A serine at the end of a helix sits at the heart of this site on a CGGC domain-containing protein from Eubacteriales, where the starting nanobody reaches it with all three CDR loops. Every structure and binding outcome here is computed, and none is measured.

Target: MKRIAMLTCLNATAICSSGGCFKAFNNRDKTFEIYKGEDVELCAFFHCNGCGCDYENDEAFHEKLDRIISMNLDSVHKGVCTFPKGNECEVIKKISERLEKSGVKIIKGTHQ

Starting nanobody: QVQLQESGGGLVQPGGSLRLSCAASGDTSSILVSGWYRQSPGKQRELVATIRNGGNTHHVYSVKGRFTISRENAKNAWYLQMNSLKPEDTGVYYCHALLRFRSESWGQGTQVTVSS

Predicted structure:
């Protein structure tokens, strides 16, 4: 069984229902098509703690990230909202780098 | 604080085997993920394999089927069994621990040389 999560931008949640991300997962569409014919579990849907957070010193966020790391995920899909104006959010990049050190594969995109 | 000590590197012929060991000491309860990295000459350090306390493993594609990571929780130790070694596997191998609260620890490195 593949164990996966989605990582999206907290700011986007002000207007985005995340429906496109879940629809793509449920239909095994776009970046989720690699799971067609496989058992897959969506274990988490999570975000940074917002623009302007001090990633280095945000203890609450690092407790959340430690919990994500402990879930034994195979992959994390990053929503396009983590690339504002085409450039990866700095905090999302740091999150991705730490997840990669745990052996998790980072996949750009959900429904786009 | 977690201290890591590697052992088991050496010179081996192509097709041979080596077993690397990593012993951890200090605050070992803070370890989330145990792993091995390697650095080939002229290249950046790269992930080789990881293992969690529950036994879940990940191996990079280039070593899958040839290398096996394992963990002995009672000893706070983990291992990399390296079979069917190739010259491309030559490099310095580092044990690595991903620790709580954005921390990590590295061993000093052990040389693996695969040469005729």
């Amino acid at each position: 069984m593949k164990r996966i999560a989605m990582l999206t931008c907290l700011n986007a949640t002000a207007i985005c229902s995340s429906g496109g991300c879940f629809k793509a997962f449920n239909n095994r569409d776009k970046t989720f098509e690699i799971y067609k014919g496989e058992d897959v579990e969506l274990c988490a849907f999570f975000h940074c703690n917002g623009c302007g957070c001090d990633y280095e010193n945000d203890e609450a966020f690092h407790e959340k990230l430690d919990r994500i790391i402990s879930m034994n995920l195979d992959s994390v899909h990053k929503g396009v909202c983590t690339f504002p104006k085409g450039n990866e959010c700095e905090v999302i990049k740091k999150i991705s780098e730490r997840l990669e050190k745990s052996g998790v594969k980072i996949i750009k995109g959900t429904h786009q | 604080q977690v201290q890591l000590q590697e052992s088991g590197g050496g010179l081996v012929q192509p097709g041979g085997s080596l077993r690397l060991s990593c012993a951890a000491s200090g605050d070992t309860s803070s370890i989330l993920v145990s792993g091995w990295y390697r650095q080939s000459p002229g290249k950046q350090r790269e992930l080789v394999a990881t293992i969690r306390n529950g036994g879940n493993t990940h191996h990079v594609y280039s070593v899958k089927g040839r290398f096996t990571i394992s963990r002995e929780n009672a000893k706070n130790a983990w291992y990399l069994q390296m079979n069917s070694l190739k010259p491309e596997d030559t490099g310095v191998y580092y044990c690595h621990a991903l620790l709580r609260f954005r921390s990590e620890s590295w061993g000093q490195g052990t040389q693996v040389t695969v040469s005729s």

Numbering runs sequentially along each chain, without an antibody scheme. The serine is target S102. Each step changes the parent sequence, the best nanobody so far.

The first step is V to L at position 33, in CDR1, where the valine rests against target S102. The change is predicted to weaken binding sharply. No reliable pose emerges, perhaps because the longer leucine crowds a snug spot.

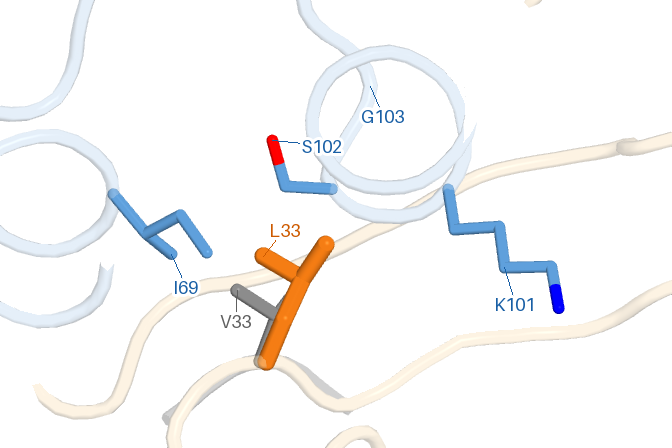
V to L at 33, overlaid on the parent pose near target I69, K101, S102 and G103, with the old side chain gray, the new orange and the target blue. Throughout, dashed lines are the polar contacts of just the one model drawn; only those that persist from model to model count as bonds in the text.

Next is V to A at position 33, shortening the same side chain beside target S102. Predicted affinity is lower, and the placement is again uncertain. With larger and smaller residues both behind, valine seems to match the available space.

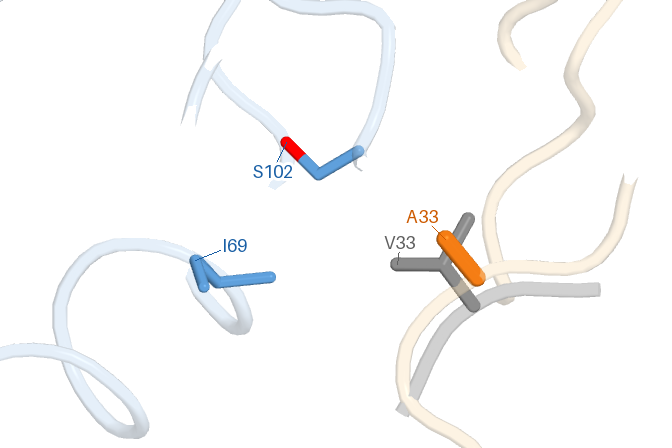
V to A at 33, with target I69 and S102.

Two CDR3 changes come together: L to V at position 99 and F to Y at position 101. The old residues make backbone hydrogen bonds to target R98 and D66, respectively. The pair comes out ahead in the prediction and is carried forward. Both bonds persist, and the tyrosine lies against target H62 and E63 and hydrogen-bonds to E63, although binder N56 loses its bond to target N72. The added hydroxyl plausibly helps, but neither change is tested alone.

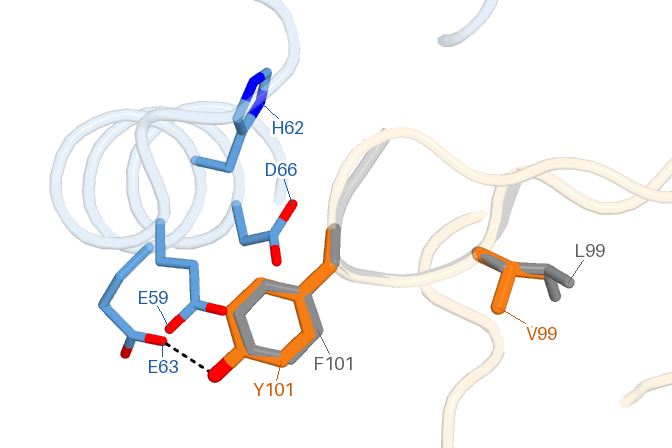
L to V at 99 and F to Y at 101, with target E59, H62, E63 and D66.

R to M at position 102 replaces a CDR3 arginine that touches target Y55, E56 and H62 and forms a salt bridge with E56. This is predicted to destabilize the complex severely. The model cannot place the variant with confidence; a wholly nonpolar side chain may suit this largely polar patch poorly.

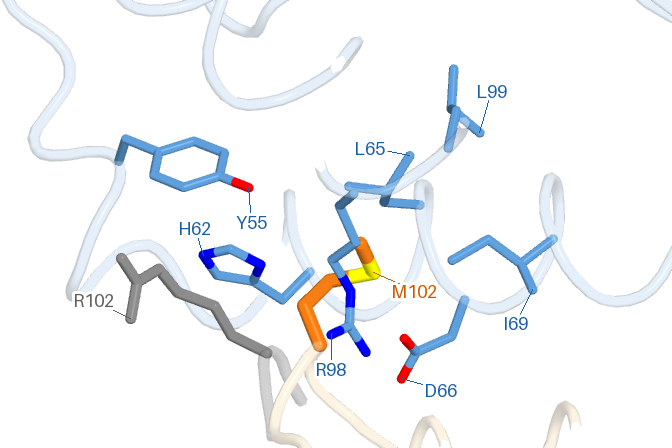
R to M at 102, overlaid on the parent pose near target Y55, H62, D66 and R98.

R to Y at position 100, also in CDR3, removes an arginine that pairs with target E63 and leans on D66. The variant falls far behind in the prediction, with no dependable pose. A neutral ring probably cannot stand in for a flexible positive charge beside two carboxylates.

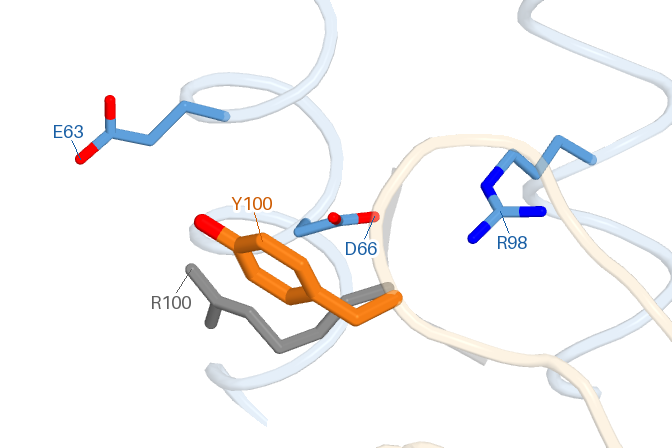
R to Y at 100, with target E63, D66 and R98.

The next step is L to W at position 98. This CDR3 leucine nestles among target I69, R98, K101 and S102. Predicted affinity is much lower, and the binding geometry is unresolved. The indole is likely too bulky for the hollow these residues form.

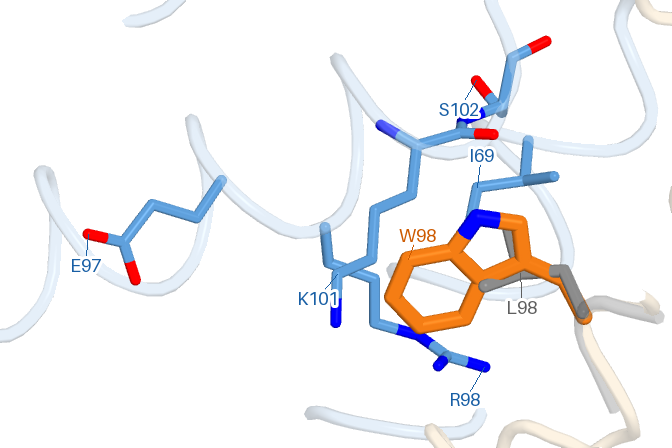
L to W at 98, overlaid on the parent pose near target I69, R98, K101 and S102.

In CDR2, H to K at position 58 replaces a histidine resting on target G103. The change is predicted to strengthen binding and joins the parent sequence. Lysine keeps that contact and hydrogen-bonds to target N72 and the backbone of L73, while binder T50 loses its hold on target S102. The long, flexible amine appears to reach acceptors that histidine does not.

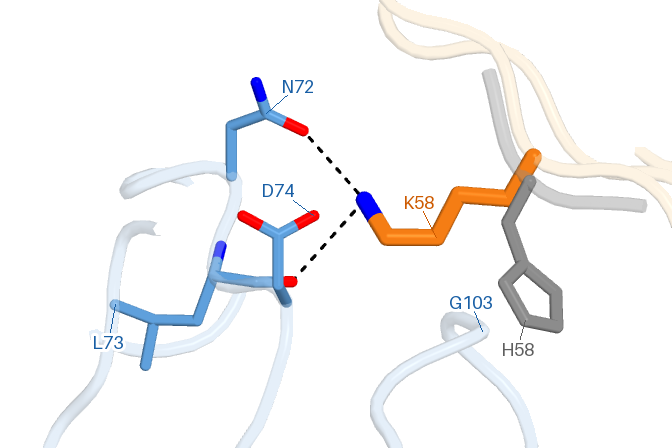
H to K at 58, with target N72, L73, D74 and G103.

V to T at position 99 is combined with Y to R at position 101. The valine's backbone bonds to target R98; the tyrosine touches target E63 and bonds through its backbone to D66. Together they are predicted to weaken binding. The backbone bonds survive, and salt bridges appear from the new arginine to target E59 and from binder K58 to target D74. Losing the ring against E63 may outweigh these, though the threonine could also be responsible.

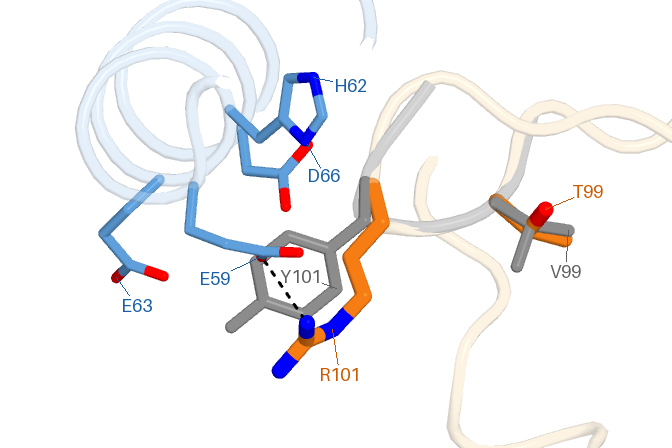
V to T at 99 and Y to R at 101, with target E59, H62, E63 and D66.

K to Y at position 58 exchanges the lysine that bonds to target N72 and L73 and touches G103. Predicted affinity drops steeply. Tyrosine retains only the G103 contact. Binder T50 regains target S102, while binder R52 trades a bond to S102 for one to the L73 backbone. A rigid ring seems unable to supply the amine's hydrogen bonds.

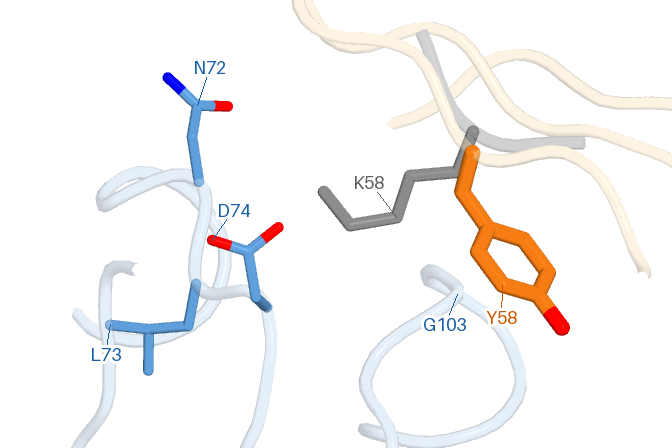
K to Y at 58, with target N72, L73, D74 and G103.

Another step pairs L to R at position 32 with K to Q at position 58. The CDR1 leucine lies against target D66 and I69, and the lysine engages target N72, L73 and G103. This variant comes out far behind in the prediction and has no trustworthy pose. Putting a charge against I69 or giving up the amine could each be costly, and their effects cannot be separated.

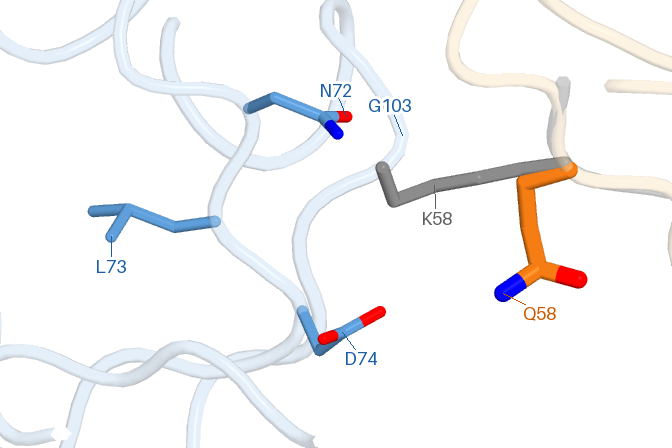
K to Q at 58, overlaid on the parent pose near target N72, L73, D74 and G103.

N to I at position 56 alters a CDR2 asparagine that touches and hydrogen-bonds to target N72. It is predicted to destabilize the complex. Isoleucine stays in contact but cannot make the bond, and binder K58 loses its own bond to N72. The small polar network there probably needs the amide.

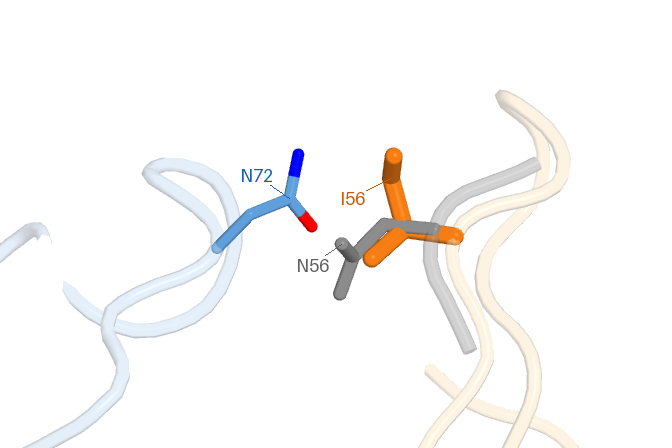
N to I at 56, with target N72.

Y to E at position 101 replaces the ring lying on target E63, at a residue whose backbone bonds to D66. Predicted affinity is lower. Glutamate keeps only the backbone bond, though binder R102 gains a contact with target Y55. Lost ring contact and repulsion from the acidic helix are both plausible causes.

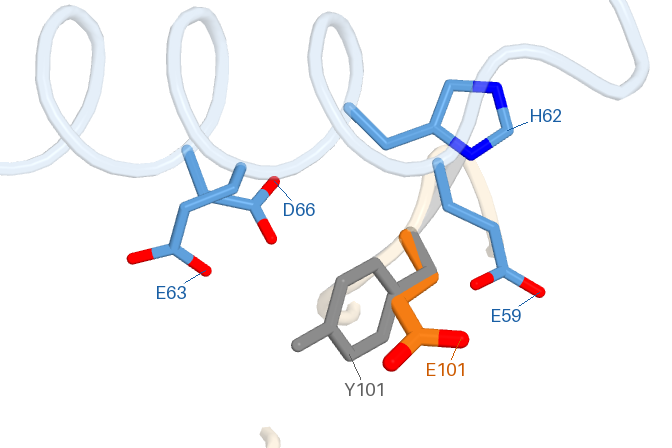
Y to E at 101, with target E59, H62, E63 and D66.

N to Y at position 56 again replaces the amide bonded to target N72. The variant comes out behind in the prediction. Tyrosine still touches N72, but its hydrogen bond goes to target D74. As with isoleucine, the direct bond to N72 is gone, which suggests that this particular partner matters.

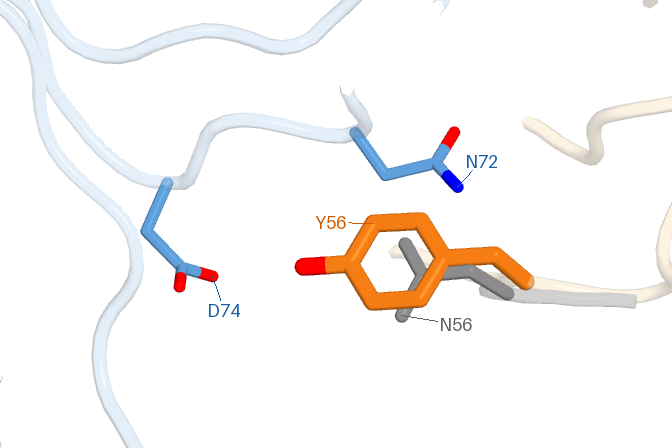
N to Y at 56, with target N72 and D74.

T to Q at position 50 lengthens a CDR2 residue that now only grazes target K101, S102 and G103. The change is predicted to weaken binding. Glutamine bonds to the backbone of target K101, but binder R52 swaps bonds to target I69 and S102 for the backbones of N72, L73 and G103, and binder K58 lets go of N72. The longer side chain appears to disturb well-placed neighbours.

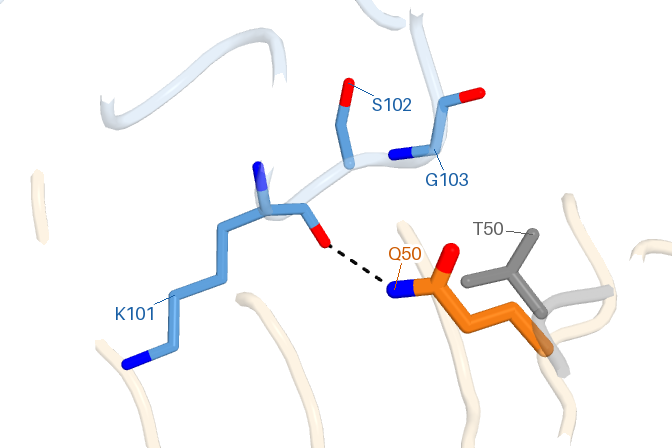
T to Q at 50, with target K101, S102 and G103.

K to N at position 58 shortens the side chain that spans target G103, N72 and L73. Predicted affinity falls. Asparagine hardly reaches G103 and makes neither hydrogen bond, although binder T50 recovers its bond to the target S102 backbone. Polarity without length seems insufficient here.

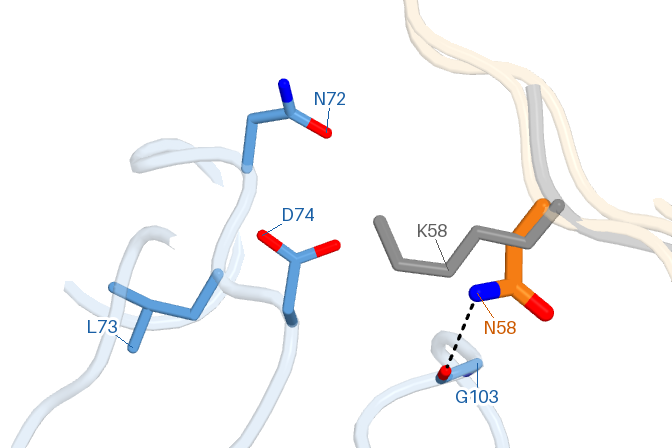
K to N at 58, with target N72, L73, D74 and G103.

R to N at position 102 replaces an arginine that, in the current parent sequence, touches target E56 and H62 without a salt bridge. This is predicted to stabilize the complex and is carried forward. Asparagine sits against target Y55 and H62. Positive charge thus looks dispensable, and the contrast with methionine suggests a preference for polarity, though the contacts alone do not explain the gain.

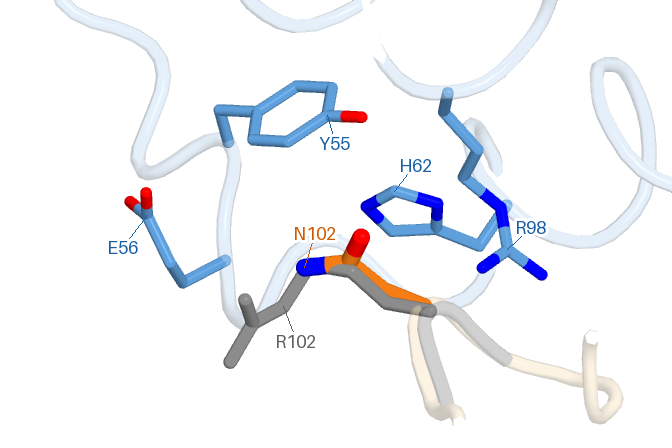
R to N at 102, with target Y55, E56, H62 and R98.

H to E at position 96 changes a CDR3 histidine that only brushes target K101. The result comes out behind in the prediction. Glutamate finds no lasting partner, despite the nearby lysine. Binder T50 regains target S102, but binder L98 loses target I69 and R98, and binder N56 loses its bond to target N72. The histidine may help indirectly by supporting the loop.

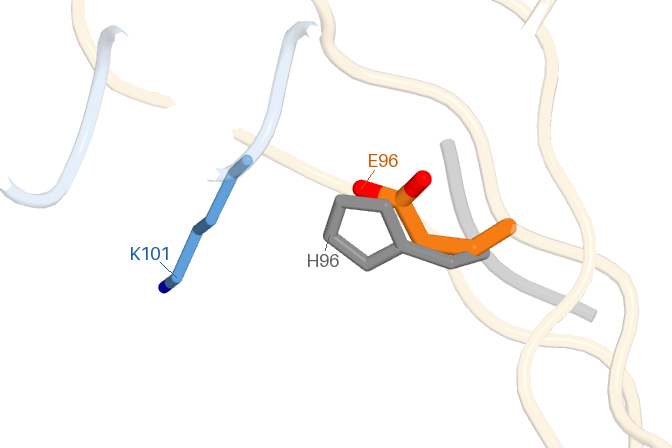
H to E at 96, with target K101.

The best design overall carries H to K at position 58, L to V at 99, F to Y at 101 and R to N at 102. Its predicted affinity is much higher than that of the starting nanobody, and its modelled interface is moderately confident.

Final nanobody: QVQLQESGGGLVQPGGSLRLSCAASGDTSSILVSGWYRQSPGKQRELVATIRNGGNTKHVYSVKGRFTISRENAKNAWYLQMNSLKPEDTGVYYCHALVRYNSESWGQGTQVTVSS

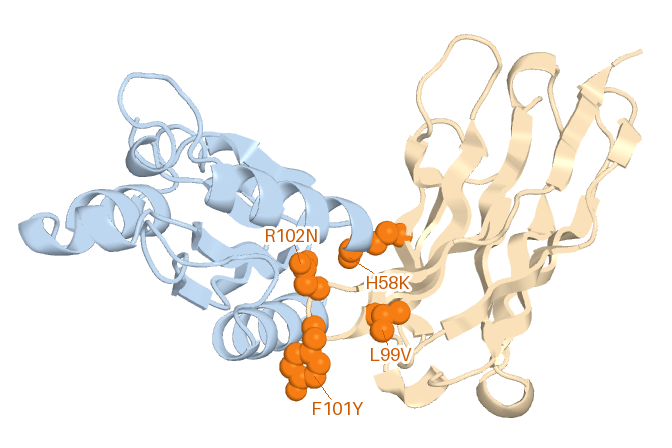
The final complex, with the target pale blue, the nanobody pale orange and the changed side chains as orange spheres.

Around target I69 and S102, the predictions favor closely fitted aliphatic side chains: valine at binder position 33 and leucine at 98, with leucine at 32 retained but never tested alone. At target N72 and its loop, they favor hydrogen-bond donors of the right reach: asparagine at binder position 56 and lysine at 58, beside the unvaried R52. Along the acidic helix, they favor arginine at binder position 100 facing target E63 and D66, tyrosine at 101 against H62 and E63, and a compact polar residue at 102 beside Y55. Binder V99 and S103 hold target R98 through their backbones, and binder E104 pairs with target K101.

The predictions argue against extra bulk at binder positions 33, 50 and 98, alanine at 33, tyrosine at 56, 58 or 100, nonpolar replacements at 56 or 102, and glutamate at 96 or 101. They also favor preserving the bonds around target N72 and S102 where a new contact would merely rearrange them.